The target was a bacterial cysteine methyltransferase: MIARELILETVMRIPEGRVATYGQVARAAGLPGRARLVGKSLRGLGAESIVPWQRVLGAGGRISIPDAQTARLQRDLLQDEGVRFSGKRVLLAGQLWDEGLDD

The starting nanobody, numbered sequentially along its chain, was: QVQLQESGGGLVQPGGSLRLSCAASGSVSSILSTGWYRQPPGKQREWVATIYVSGILEYADSVKGRFAISRDNAKNTVYLQMNDLKPEDTAVYYCNAETEYSSSWGQGTQVTVSS

Backbone model:
Amino acid sequence: MIARELILETVMRIPEGRVATYGQVARAAGLPGRARLVGKSLRGLGAESIVPWQRVLGAGGRISIPDAQTARLQRDLLQDEGVRFSGKRVLLAGQLWDEGLDD
Amino acid sequence: QVQLQESGGGLVQPGGSLRLSCAASGSVSSILSTGWYRQPPGKQREWVATIYVSGILEYADSVKGRFAISRDNAKNTVYLQMNDLKPEDTAVYYCNAETEYSSSWGQGTQVTVSS
């Protein structure tokens, strides 16, 4: 099984209205410590992709995407799903996916 | 890309069983997940079960313990075994396959559980 496929299927499992950190996705995919690989795999998605990459965030609920247009899209998509923000960060409490959590 | 054909629906009494089939063709190697959804009369389509390329299975709470999703890779077919059927399970059942780029749906198969 290719690591990219494991990461993509893991992101597909995040429910609408829930979010996860890059590290959390890595753990849930069976790739603990591979948060940068998660980021790389999601960056490689084209605009036509249906994988819900928008549900994956940096530590503390940060939108970590450096491209301003893509970062705005992520915020807009999450807001459309009903995800709540505090300032520039997503409120993780009450909205975090329940798999891949750190012990 | 991916074409899906459902079969196996019908009329069944409460407590009965049916097995739905979803045969996939086309770009089947690109499928990351295959799932079953249902649309009860007058209601929105709702998720039922999913099997992922890794073999992970997920079920809606309403069907856990009664329905089982499985896959036969040699036939490119995903099954939904439905046991202990209830009138609430009456719906059109749809197969859905998702790749990185697309979501494909079958035409649906009617399941009617008559009390």

All structures and outcomes described here were computational predictions, and none was measured in an assay.

The first candidate, S103W in the nanobody's CDR3, ranked far lower than the starting design. Ser103 had only grazed the target's Ile50, and with tryptophan in its place the nanobody could no longer be positioned reliably on the target. The serine had little contact to lose, so the trouble may have been finding room for a large indole ring. The starting sequence remained the working design.

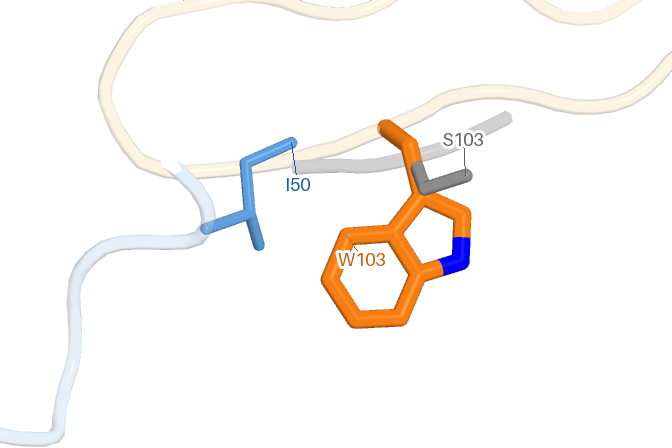
S103W beside the target's Ile50, with the old side chain in gray, the new one in orange and the target in blue. The close-ups each come from a single predicted structure, whose polar contacts are dashed; the text follows the consensus of the predictions, so the two can differ.

With Y52V, in CDR2, binding was predicted to weaken greatly. Tyr52 had rested against Glu9 and Arg13, one turn apart on a target helix, and the valine variant had no dependable binding mode. A short, branched side chain probably could not cover those long target side chains as a flat ring did.

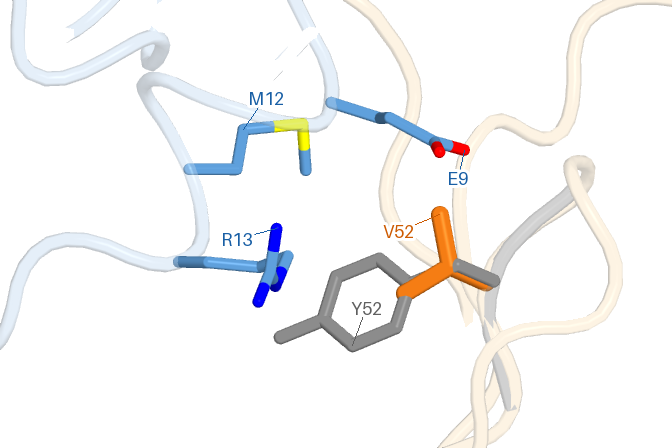
Y52V laid onto the working design's pose, with target residues Glu9, Met12 and Arg13.

Back in CDR3, S103N ranked lower than the working design. Asparagine made the same glancing contact with the target's Ile50 as serine, so the contacts did not explain the loss. The penalty was milder than for tryptophan, which would fit a preference for a small residue here.

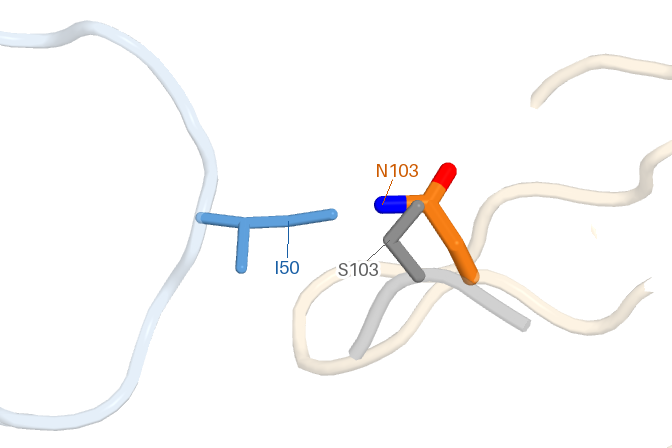
S103N next to the target's Ile50.

The CDR2 swap S54P was predicted to weaken binding. Ser54 had hydrogen-bonded to the target's Glu9 through both its backbone and its side chain, whereas proline kept no lasting contact and the nanobody adopted a different pose. Proline has neither a backbone NH nor a hydroxyl to offer a carboxylate, a likely reason for the loss.

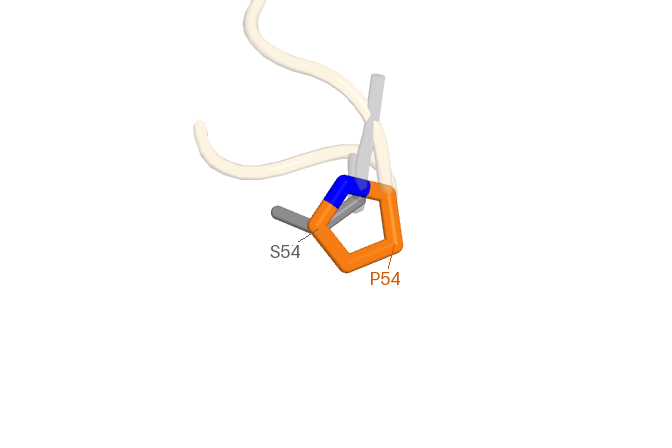
S54P with the old binder laid onto the new pose, and no target residue near enough to be drawn.

S33V, in CDR1, ranked much lower. Ser33 had just brushed the target's Met12, and no convincing complex emerged with valine. A hydrophobic residue can be a good partner for methionine, but valine's branched shape may have crowded this spot or disturbed the loop. The light original contact gave little evidence either way.

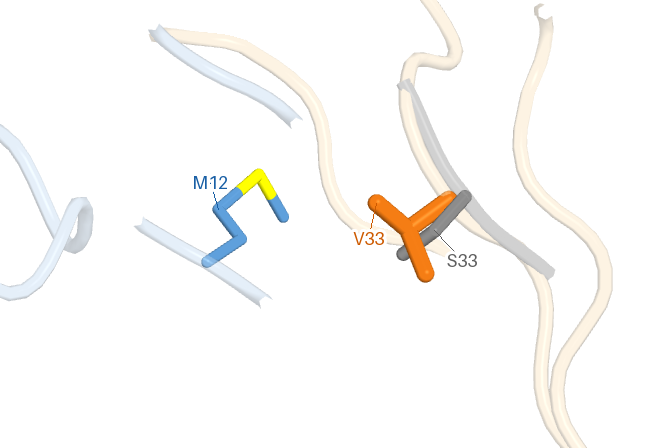
S33V overlaid on the working design's pose, near the target's Met12.

The next candidate carried Y52D, which sharply weakened predicted binding. The ring that had lain across the target's Glu9 and Arg13 was gone, and the nanobody's placement became uncertain. Aspartate could in principle pair with that arginine, but it offered little packing surface and may also have been repelled by the glutamate.

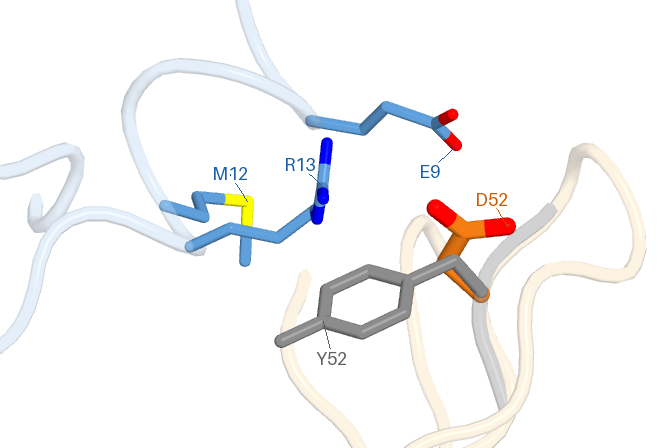
Y52D placed on the working design's pose, alongside target residues Glu9, Met12 and Arg13.

Y52F also ranked far below the working design. Phenylalanine retained the ring that had met the target's Glu9 and Arg13 and lacked only the hydroxyl, yet it gave no trustworthy pose. An aromatic ring alone was apparently not enough. No hydrogen bond from that hydroxyl to the target had been seen, so the contacts left its role unexplained.

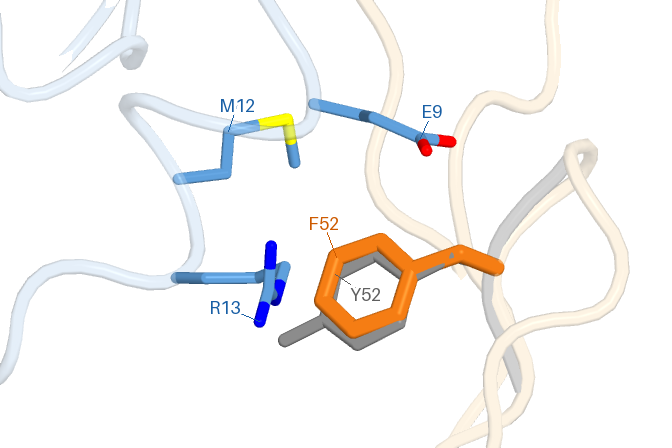
Y52F superimposed on the working design's pose, with the target's Glu9, Met12 and Arg13.

Further along CDR2, E58P was predicted to weaken binding severely. Glu58 had formed a salt bridge with the target's Arg13 while sitting close to the like-charged target residue Glu99. The proline variant could not be placed with any certainty. Any relief from repulsion was presumably outweighed by the lost salt bridge, by proline's constraint on the backbone, or by both.

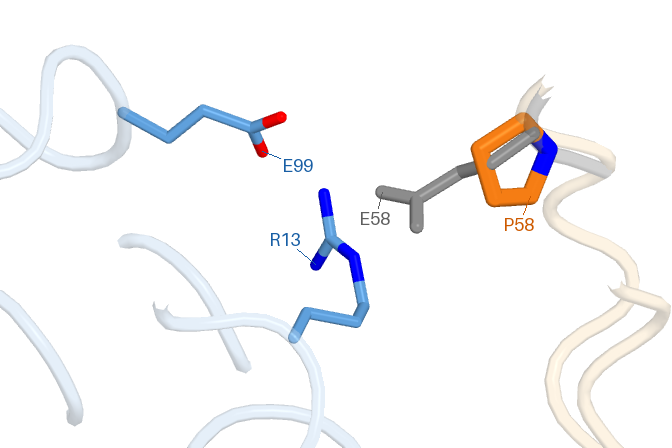
E58P laid onto the working design's pose, with target residues Arg13 and Glu99.

A candidate with S102W in CDR3 ranked far lower. Like its neighbor Ser103, Ser102 had made only marginal contact with the target's Ile50, and tryptophan again left the complex poorly defined. The two results suggested that a lightly engaged position does not necessarily have space for a large side chain.

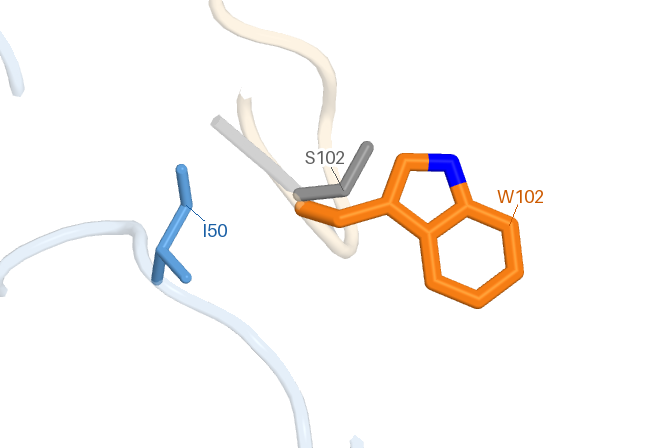
S102W overlaid on the working design's pose, beside the target's Ile50.

Predicted binding weakened greatly with S54R. The serine had made its paired hydrogen bonds to the target's Glu9, while the arginine variant found no reliable arrangement. Although arginine carries the complementary charge, it was probably too long to replace a small hydroxyl working close to the backbone.

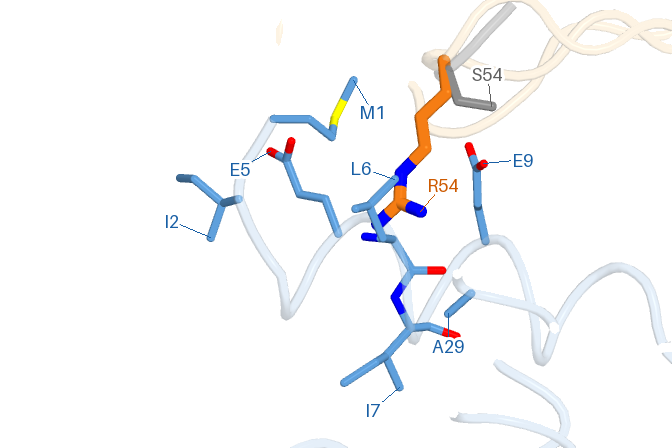
S54R placed on the working design's pose, among target residues including Glu5, Leu6 and Glu9.

Y52W ranked much lower as well. Tyrosine's contacts with the target's Glu9 and Arg13 gave way to an unresolved binding mode. Valine, aspartate, phenylalanine and tryptophan had now all carried large penalties here, suggesting that the site depended on tyrosine's particular combination of ring size and polar tip.

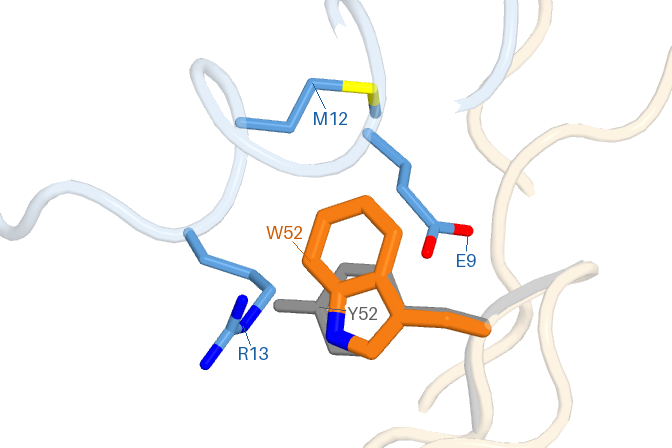
Y52W superimposed on the working design's pose, with target residues Glu9, Met12 and Arg13.

One position along in CDR2, V53F was predicted to strengthen binding. Valine had leaned against the target's Met1 and Glu9. Phenylalanine lay against the target's Glu5 instead and preserved the backbone hydrogen bond to Glu9. The broader ring plausibly covered more of the helix surface, since even a glutamate has a nonpolar stem for a ring to rest on. This candidate became the working design.

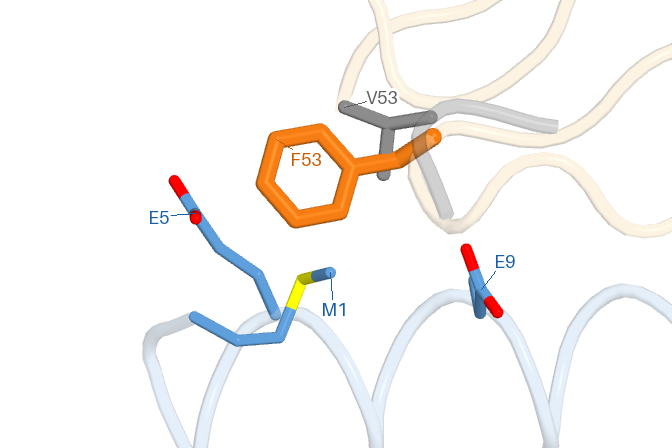
V53F with the target's Met1, Glu5 and Glu9.

Added on top of V53F, S54Y ranked far lower than the new working design. Ser54 had still been hydrogen-bonded to the target's Glu9, and with tyrosine no credible pose was found. Tyrosine also has a hydroxyl, but holds it much farther from the backbone. Together with proline and arginine, this pointed to a need for a compact hydrogen-bond donor.

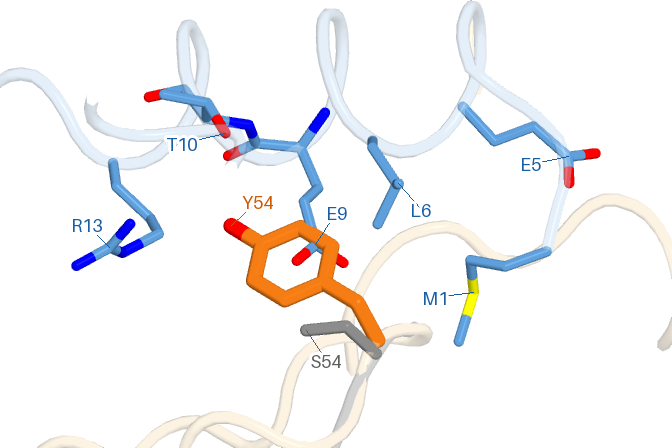
S54Y laid onto the working design's pose, among target residues including Leu6, Glu9, Thr10 and Arg13.

The CDR3 swap E98K ranked far higher than the working design. Lysine sat against the target's Met12 and Ile50 just as glutamate had, so the contacts did not account for the gain. One possibility was that lysine's longer hydrocarbon stem suited those hydrophobic partners better. Another was that the charge reversal improved longer-range electrostatics with acidic target residues such as Glu5, Glu9 and Glu48, although no new salt bridge appeared. The swap was kept, making the working design V53F/E98K.

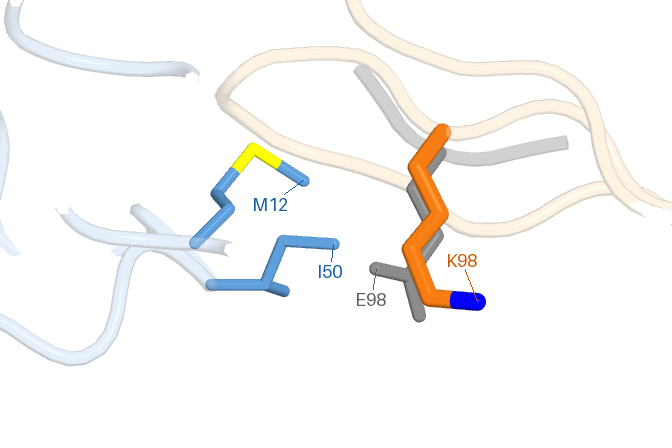
E98K with target residues Met12 and Ile50.

On that background, I56A in CDR2 weakened predicted binding. Isoleucine had nestled against the target's Arg13, while alanine made no persistent contact with the target. A lone methyl group was probably too short to reach the arginine's aliphatic portion, and Ile56 stayed.

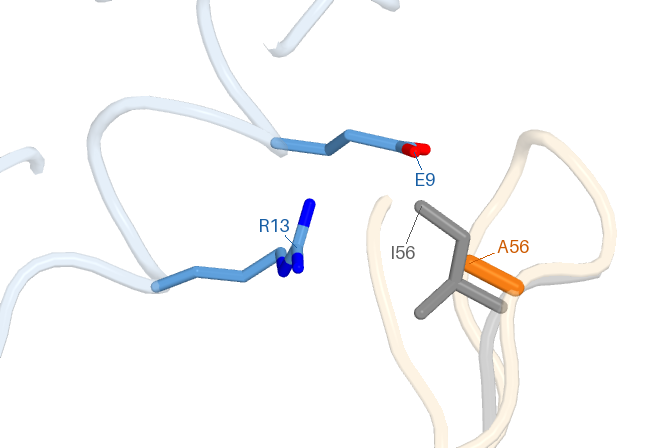
I56A near the target's Glu9 and Arg13.

The candidate with E100Q, in CDR3, ranked lower than V53F/E98K. Glu100 had formed a salt bridge with the target's Arg4 and lain against its Leu8 and Leu45. Glutamine kept the Leu8 contact and the backbone hydrogen bonds with the target's Ser49 and Ile50, but it lost Leu45 and held Arg4 by an ordinary hydrogen bond. Because the two side chains are nearly the same size, the missing negative charge was the likeliest cause. The swap was dropped.

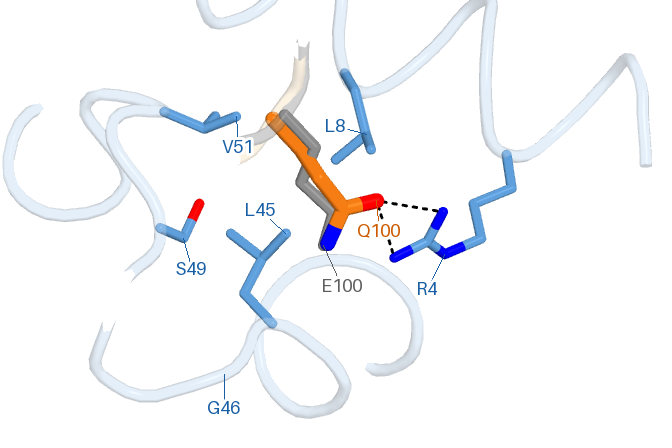
E100Q among target residues including Arg4, Leu8, Leu45 and Ser49.

The best design overall was V53F/E98K, which ranked far higher than the starting nanobody and had a confidently predicted interface. Its sequence was: QVQLQESGGGLVQPGGSLRLSCAASGSVSSILSTGWYRQPPGKQREWVATIYFSGILEYADSVKGRFAISRDNAKNTVYLQMNDLKPEDTAVYYCNAKTEYSSSWGQGTQVTVSS

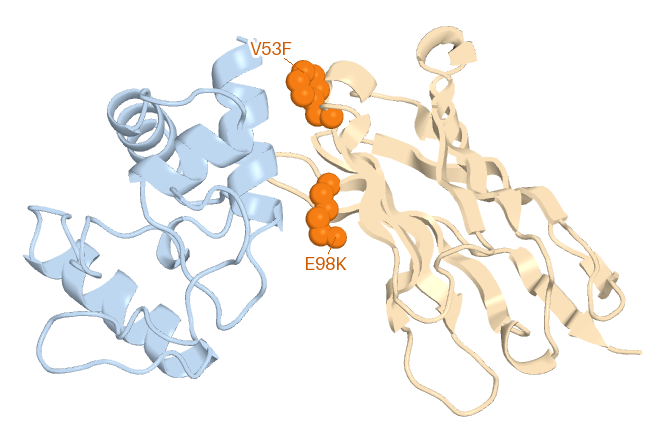
The whole final complex, with the target in pale blue, the nanobody in pale orange and the V53F/E98K side chains as orange spheres.

Taken together, the predictions favored a binder that held the target's helix around Glu9 and Arg13 with CDR2. That meant tyrosine specifically at position 52 and a small serine at 54 to hydrogen-bond with Glu9. The target's Arg13 was best served by both a hydrophobic side chain with enough reach, Ile56, and an acidic partner, Glu58. Position 53 benefited from an aromatic ring, and in the final model Phe53 lay against the target's Glu5 and Leu6.

In CDR3, the predictions favored lysine over glutamate at position 98, against the target's Met12 and Ile50. They also favored a charged Glu100, which paired with the target's Arg4 and made backbone hydrogen bonds with the target loop at Ser49 and Ile50. The nanobody's Leu32 covered the target's Glu5, Leu8 and Met12, and its Tyr101 met the target's Glu48 and Ser49, although neither position was varied. The changes to avoid were replacing Tyr52 or Ser54, putting proline at 58, shortening Ile56, neutralizing Glu100, and enlarging the serines at 33, 102 and 103, where every swap tried weakened predicted binding despite how little they touched the target.